Editing an antibody Fv against HypC

The target is hydrogenase isoenzymes formation protein HypC from Eubacteriales: MCLAVPGKVLSLDGFKGVIEIGSMKREVFMHLIPDAKIGQYVLIHAGCAIETIDEEEAEKTLELIKELSDNEIC

The starting Fv, numbered sequentially along each chain: VH: QVQLQQSGPRLVRPSQTLSLTCAISGDSGSLTSAEWSWIRQSPSRGLEWLGRTSYSSRWYNKYAVSVESRITVNPDTSRNQFTLQLNSVTPEDTALYYCARDSRNPDLGIREFYWGQGTLVTVSS VL: QSALTQPASVSGSPGQSITISCTGTSSDDDEYLRVHWYQQHPDKAPKVLLYEDSKRASGVSSRFSGSKSGNTASLTISGLQAEDQADYHCQSKLSDFRDVFGGGTKLTVL

Computed backbone of the complex, before any changes:
Amino acid sequence: MCLAVPGKVLSLDGFKGVIEIGSMKREVFMHLIPDAKIGQYVLIHAGCAIETIDEEEAEKTLELIKELSDNEIC
Amino acid sequence: QVQLQQSGPRLVRPSQTLSLTCAISGDSGSLTSAEWSWIRQSPSRGLEWLGRTSYSSRWYNKYAVSVESRITVNPDTSRNQFTLQLNSVTPEDTALYYCARDSRNPDLGIREFYWGQGTLVTVSS
Amino acid sequence: QSALTQPASVSGSPGQSITISCTGTSSDDDEYLRVHWYQQHPDKAPKVLLYEDSKRASGVSSRFSGSKSGNTASLTISGLQAEDQADYHCQSKLSDFRDVFGGGTKLTVL
Repeated sequence: MCLAVPGKVLSLDGFKGVIEIGSMKREVFMHLIPDAKIGQYVLIHAGCAIETIDEEEAEKTLELIKELSDNEIC
Repeated sequence: QVQLQQSGPRLVRPSQTLSLTCAISGDSGSLTSAEWSWIRQSPSRGLEWLGRTSYSSRWYNKYAVSVESRITVNPDTSRNQFTLQLNSVTPEDTALYYCARDSRNPDLGIREFYWGQGTLVTVSS
Repeated sequence: QSALTQPASVSGSPGQSITISCTGTSSDDDEYLRVHWYQQHPDKAPKVLLYEDSKRASGVSSRFSGSKSGNTASLTISGLQAEDQADYHCQSKLSDFRDVFGGGTKLTVL
């Protein structure tokens, strides 16, 4: 089972973005959030950003994720 | 199953435009289901990515900095092919040119890569 | 100044394991994303071995494995065989969505 993880948008180009997840950077599809901006936080599932989330909510989600193993995070 | 067949001239004069075509055949999906790239290879520079085109609601292009002022990559869905146009060539553009397909399904995590056979282009007087 | 650095050549004997490195020379503005590995025999187009650091392409032997730690990706070939003699290239994507290839590594078996 893969979980959605929060990440911060670092760059955008067309339908793609580079998202910072912890200390990692990943290329992610952004087509579901066409009005995304650099600096926003998003939830990522299966390589796609699925919704925006504010920084406080992202921190709460990361805290919950700490109790899970790395292989349960997509 | 997917085959990429390249065509184009083998000799181009300096200052002219290099044009190459990559035709897709086999049981491929449409051009819109993959990313399409041009890569070249020379003894002095090895493999060098030149640019790509990809589709999401419209076509998006990205080019290497070294050629971005001279390059165009165009998809042609009606002929199921895509082309490279490189303007104002010099002998330093002499290389073996490859087209390539990068297709993925993010939901399934499956990704496939195909390369054309290569076209050696010489830029010389 | 983003470049991927590979050793120019590596060698090994049949049955041994060898590792080929691919190291980014990133600045604060340049970050290497996931790494892909290609095998190229003489007079042939490159063929993908591994993608996204460690995933094997279809039909690729489990003798080929990959990892990435920090700014260095590694391709390991175990149980080295004569047909593994080829050029090996790494590729990554920069944060500005441009792709980059390493300089290539010639593997000699023997």

All structures and binding outcomes here are computed predictions, and none has been measured.

1. What happens when VH P106Q in CDR-H3 is paired with VL F97G in CDR-L3? Predicted affinity is lower, and the starting design remains the template. VH Pro106 has no steady contact, but VL Phe97 lies against the target's Ser11, Leu12, Asp13, Lys16, Gly17 and Val18. Glycine would leave that patch uncovered, a plausible cause, though the variant has no reliable pose to inspect.

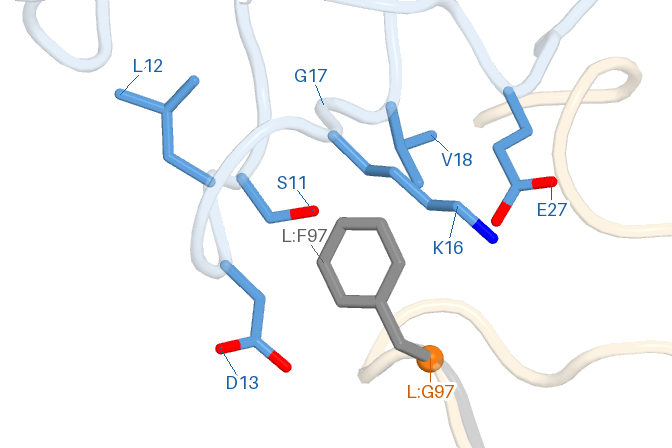
VL F97G overlaid on the template's pose near target Ser11 to Asp13 and Lys16 to Val18, with the old side chain gray, the new orange and the target blue. Dashes in these pictures mark polar contacts in a single prediction; the text counts only contacts that most of the models share.

2. How does VH S54L in CDR-H2 fare alone? It outperforms the template in silico and is carried forward. Serine touches the target's Phe15, while leucine reaches Gly14 too, probably burying more of this loop. The pose also shifts: the salt bridge to target Asp13 passes from VH Lys62 to VH Arg52, which no longer sits near the like charge of target Lys16.

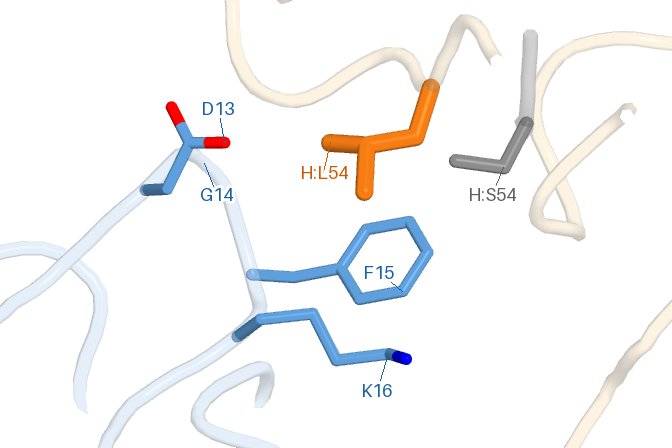
VH S54L beside target Asp13, Gly14, Phe15 and Lys16.

3. What does VL R34I do in CDR-L1? Predicted affinity is far lower, and the edit is dropped. VL Arg34 rests against the target's Arg26 despite their shared positive charge. Isoleucine removes that repulsion, yet the variant cannot be placed with confidence, so perhaps this charged neighborhood needs a polar side chain.

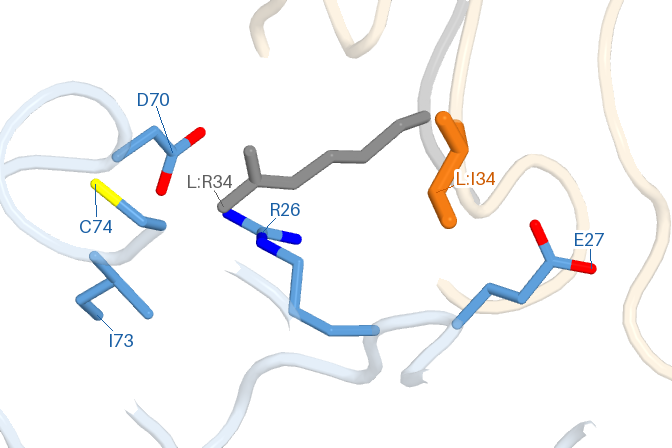
VL R34I overlaid on the template's pose near target Arg26 and Glu27.

4. What follows from VH Y60S in CDR-H2 with VL S54L in CDR-L2? The pair underperforms in silico and is set aside. VH Tyr60 packs against the target's Asp13 and Gly14, whereas serine offers a hydrogen bond to Asp13. VL Leu54 reaches target Asn71 from a previously idle position. The lost ring packing may outweigh these gains, but either edit could be responsible.

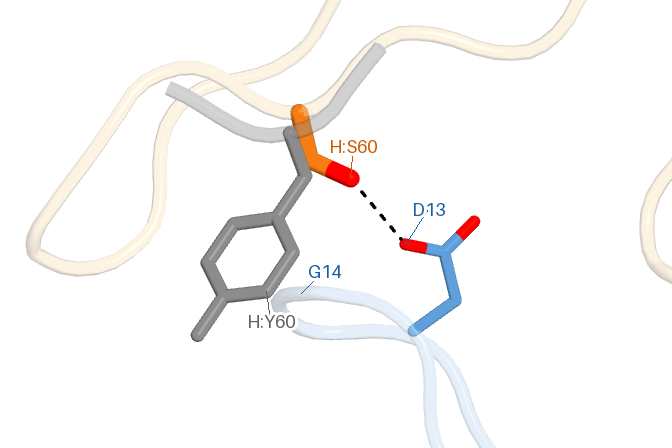
VH Y60S with target Asp13 and Gly14.

5. How does the design respond to VH R52L in CDR-H2 and VH R111Y in CDR-H3? It underperforms by a wide margin in silico, so the template stands. VH Arg52 forms a salt bridge with target Asp13. VH Arg111 forms another with target Glu27 and touches Phe29, although it lies near the positive Lys16. No dependable pose emerges, but losing both bridges is a reasonable explanation.

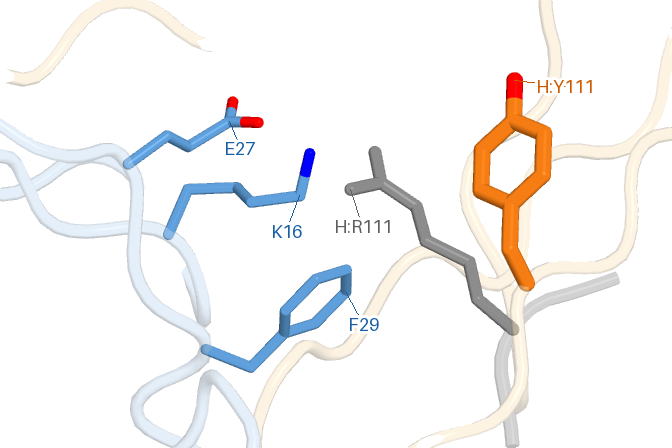
VH R111Y overlaid on the template's pose near target Lys16, Glu27 and Phe29.

6. What about VH L54H together with VL D30W in CDR-L1? Predicted affinity is much lower, and neither edit is kept. Histidine puts a more polar group where VH Leu54 covers target Gly14 and Phe15, while tryptophan cannot keep the salt bridge from VL Asp30 to target Lys25. Either could hurt, and the modelled pose is too uncertain to say more.

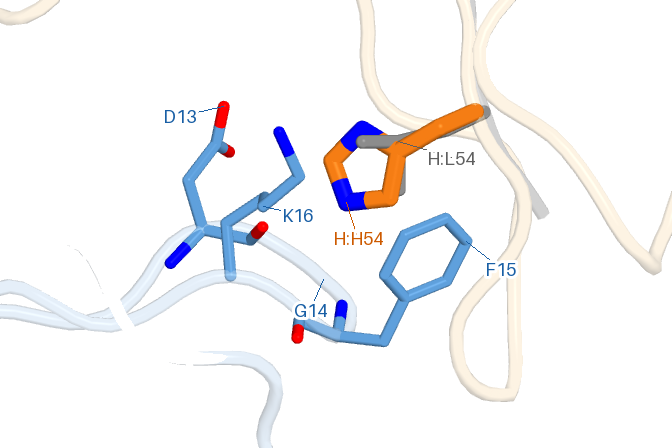
VH L54H overlaid on the template's pose near target Gly14 and Phe15.

7. Where do VH R104F in CDR-H3 and VL S95D in CDR-L3 lead? Predicted affinity is far higher, and this variant becomes the template. VH Arg104 lies against the target's Phe29, Gly47 and Cys48 and hydrogen-bonds to the Ala46 backbone. Phenylalanine keeps just Phe29 and Cys48, nonpolar partners that should suit its ring. VL Ser95 only grazes target Ser11 and Val18, whereas aspartate forms a salt bridge with Lys25. Both changes look favorable, and the credit cannot be divided.

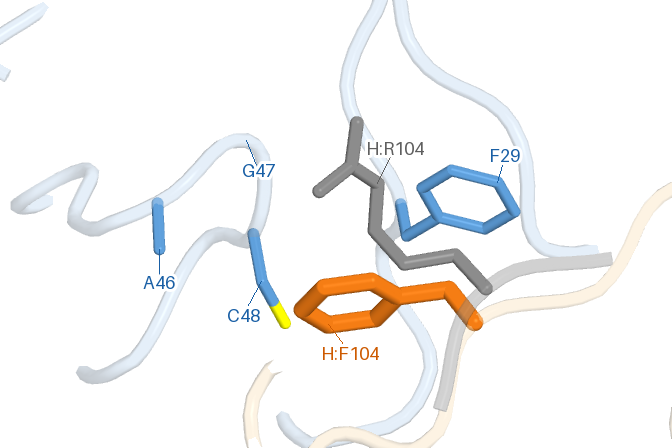
VH R104F among target Phe29, Ala46, Gly47 and Cys48.

8. What comes of the aromatic edits VL D30F and VL F97W? They heavily underperform in silico and are discarded. VL Asp30 now only brushes target Ser23 and Lys25, while VL Phe97 still covers the patch around target Leu12 and Val18. Tryptophan may be too bulky there, though without a trustworthy pose or separate edits this is conjecture.

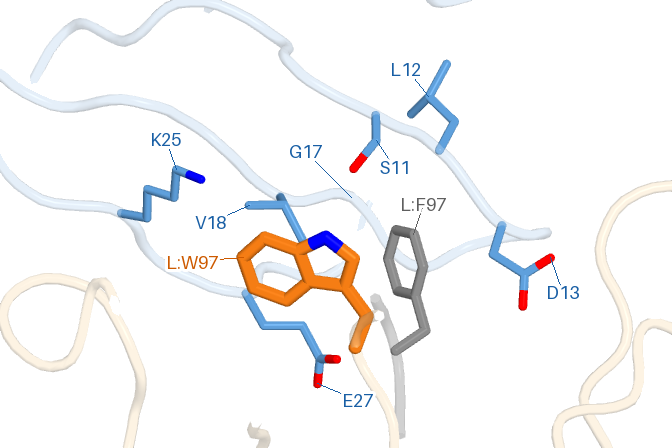
VL F97W overlaid on the template's pose near target Ser11, Leu12, Asp13 and Val18.

9. How do VL R34E in CDR-L1 and VL K55R in CDR-L2 compare with the template? They outperform it in silico, and both are carried forward. Each old residue holds a positive charge near the target's Arg26. VL Glu34 instead packs against target Glu27 and hydrogen-bonds to its backbone, despite their like charges, and VL Arg55 just grazes target Ala46. VL Lys93 also gains a salt bridge to Glu27. Relief of repulsion may contribute, but round 3 suggests that simply removing the charge at VL position 34 is not enough.

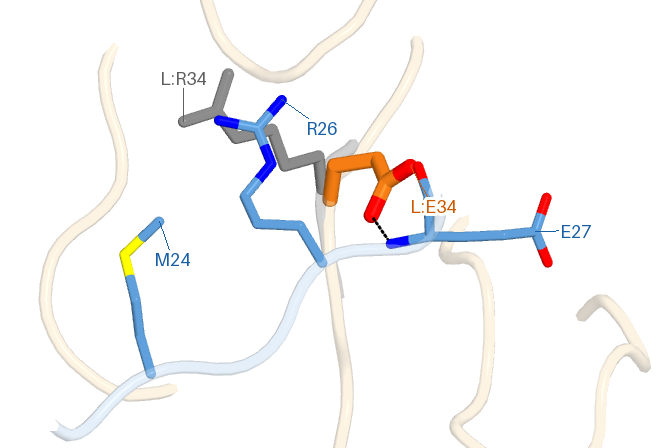
VL R34E with target Met24, Arg26 and Glu27.

10. What is the effect of VH A34M in CDR-H1 with VH Y60H? Predicted affinity is about the same, and the template is retained. Methionine, like alanine, hardly reaches target Phe15. Histidine keeps the tyrosine's packing on target Gly14 and hydrogen-bonds to Asp13 and the Gly14 backbone. Elsewhere, VL Glu34 gains a salt bridge to target Arg26. The contacts do not explain why these additions bring no net gain.

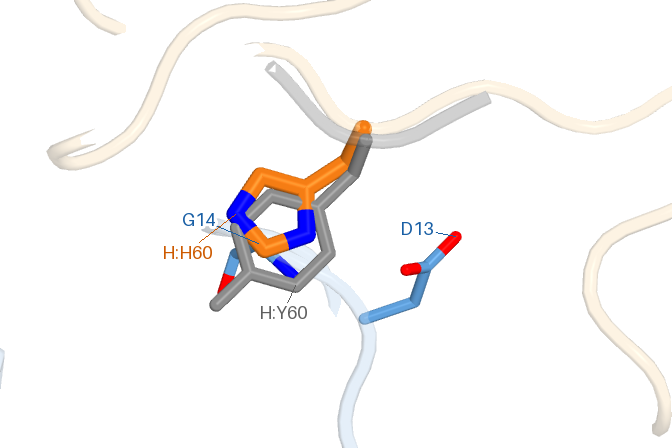
VH Y60H beside target Asp13 and Gly14.

11. What if VH R52L is combined with VH P106H? Predicted affinity is far lower, so both edits are dropped. Histidine touches target Leu32 just as proline does, but leucine gives up the salt bridge to target Asp13 and finds no steady partner. As in round 5, the lost bridge is a likely cause, although neither round isolates it.

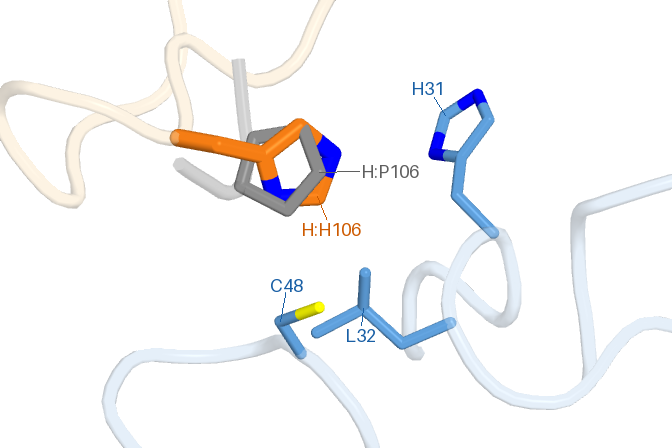
VH P106H near target His31, Leu32 and Cys48.

12. How does CDR-H3 take VH F104W and VH P106W? The variant performs about level in silico, leaving the template unchanged. VH Trp104 keeps the contact with target Cys48 but trades Phe29 for Ala46, and VH Trp106 keeps target Leu32 while adding Cys48. This surface seems to accept larger rings without rewarding them.

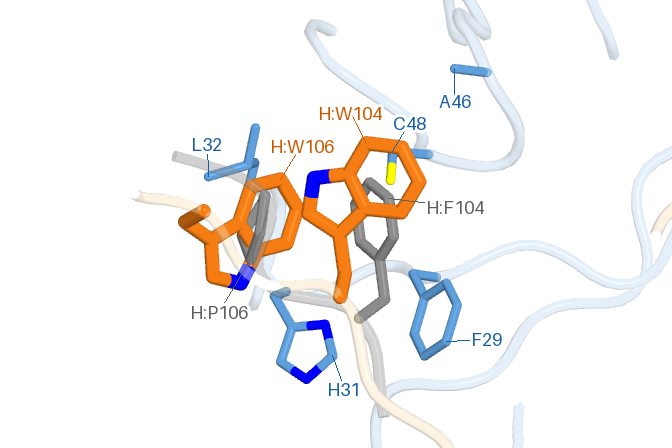
VH F104W and P106W with target Phe29, Leu32, Ala46 and Cys48.

13. What results from VH S56N in CDR-H2 with VL F97P? The pair underperforms sharply in silico and is not kept. VH Ser56 sits against target Gly14 and Phe15, where asparagine might be crowded. Proline removes the broad packing of VL Phe97 and constrains the loop backbone. No credible pose is available to support either explanation.

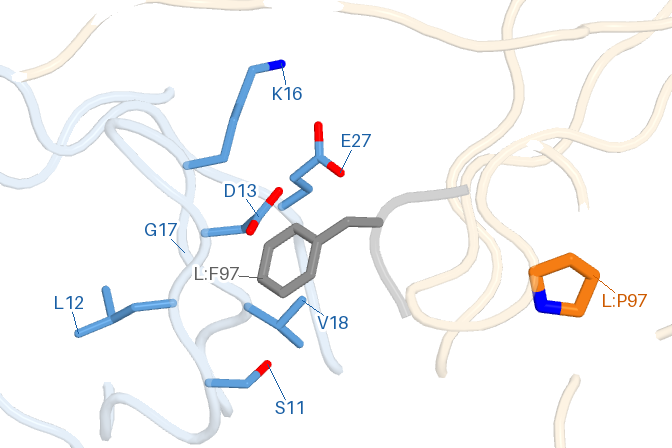
VL F97P overlaid on the template's pose near target Ser11 to Asp13 and Lys16 to Val18.

14. What happens with the aliphatic edits VH Y60L and VL F97V? Predicted affinity is much lower, and the template stays. Leucine only skims target Gly14 and valine only skims Asp13, so most of the packing by the two rings disappears. The salt bridge from VL Asp95 to target Lys25 also goes, and a new one from VH Asp102 to target Lys16 apparently cannot compensate.

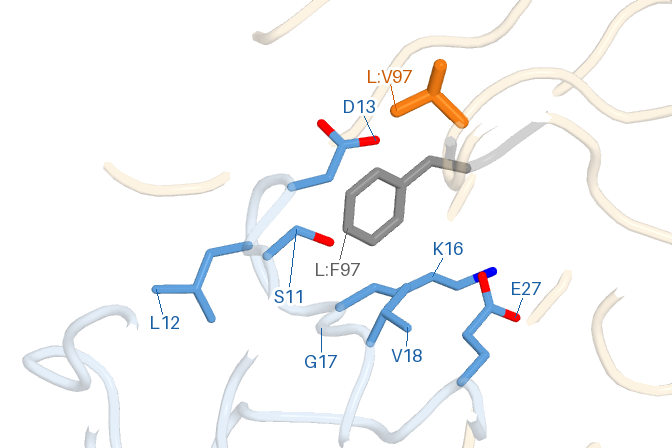
VL F97V with target Ser11 to Asp13 and Lys16 to Val18.

15. What does VH R111I do by itself? Predicted affinity is essentially unchanged, and the edit is not adopted. In this template VH Arg111 only packs against target Phe29, without its earlier salt bridge, and isoleucine does the same. The position now appears to supply nonpolar contact, with little need for charge.

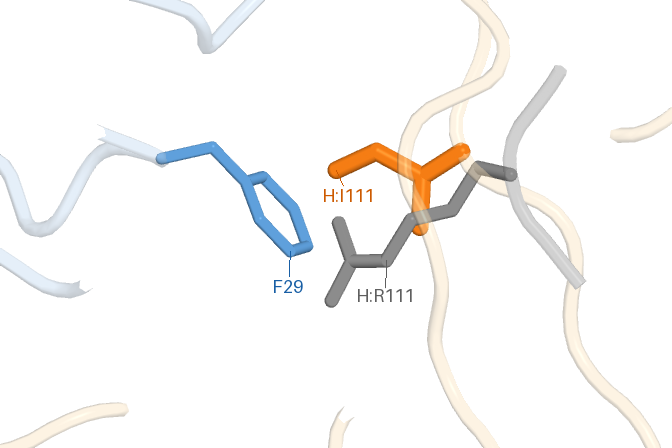
VH R111I beside target Phe29.

16. How do VL E31L in CDR-L1 and VL F97Q fare together? They greatly underperform in silico and are rejected. Leucine loses the salt bridge from VL Glu31 to target Lys25 and makes no lasting contact. Glutamine retains only target Lys16 and Val18 from the patch that phenylalanine covers. Both losses plausibly matter.

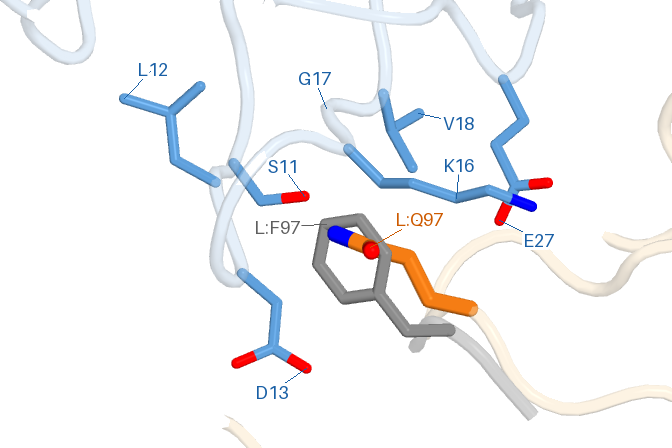
VL F97Q with target Ser11 to Asp13 and Lys16 to Val18.

The best design is the template from round 9, whose predicted affinity is far higher than that of the start. It carries VH S54L and R104F with VL R34E, K55R and S95D: VH: QVQLQQSGPRLVRPSQTLSLTCAISGDSGSLTSAEWSWIRQSPSRGLEWLGRTLYSSRWYNKYAVSVESRITVNPDTSRNQFTLQLNSVTPEDTALYYCARDSFNPDLGIREFYWGQGTLVTVSS VL: QSALTQPASVSGSPGQSITISCTGTSSDDDEYLEVHWYQQHPDKAPKVLLYEDSRRASGVSSRFSGSKSGNTASLTISGLQAEDQADYHCQSKLDDFRDVFGGGTKLTVL

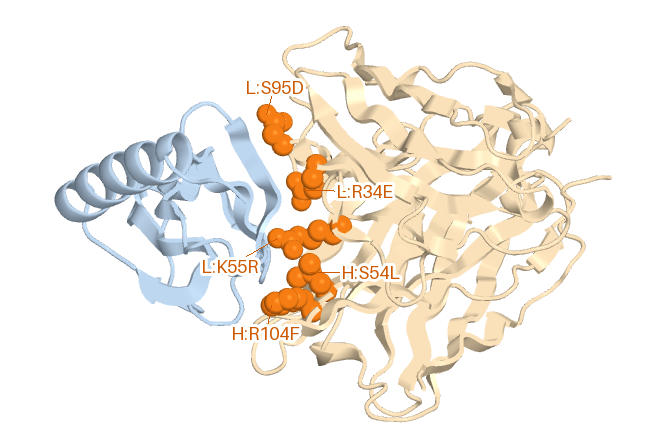
The final complex, with the target pale blue, the binder pale orange and side chains that differ from the start as orange spheres.

Against HypC, the predictions favor close packing over the target's strands and loop from Ser11 to Val18. Leucine at VH position 54 is the one gain traced to a single edit, and a ring, tyrosine or histidine, seems to suit VH position 60. VL Phe97 looks worth preserving, since every variant replacing it has lower predicted affinity, though each carries a second edit. In CDR-H3, VH positions 104, 106 and 111 supply packing around target Phe29, Leu32 and Cys48 and tolerate some variety in shape.

The predictions also favor charged partners around this packing: VH Arg52 for target Asp13, VL Glu31 and Asp95 for target Lys25, and a glutamate at VL position 34 that hydrogen-bonds to the target's Glu27 backbone. They argue against isoleucine at that position, against trading these salt bridges for nonpolar side chains, and against assuming that extra bulk or extra hydrogen bonds will raise predicted affinity.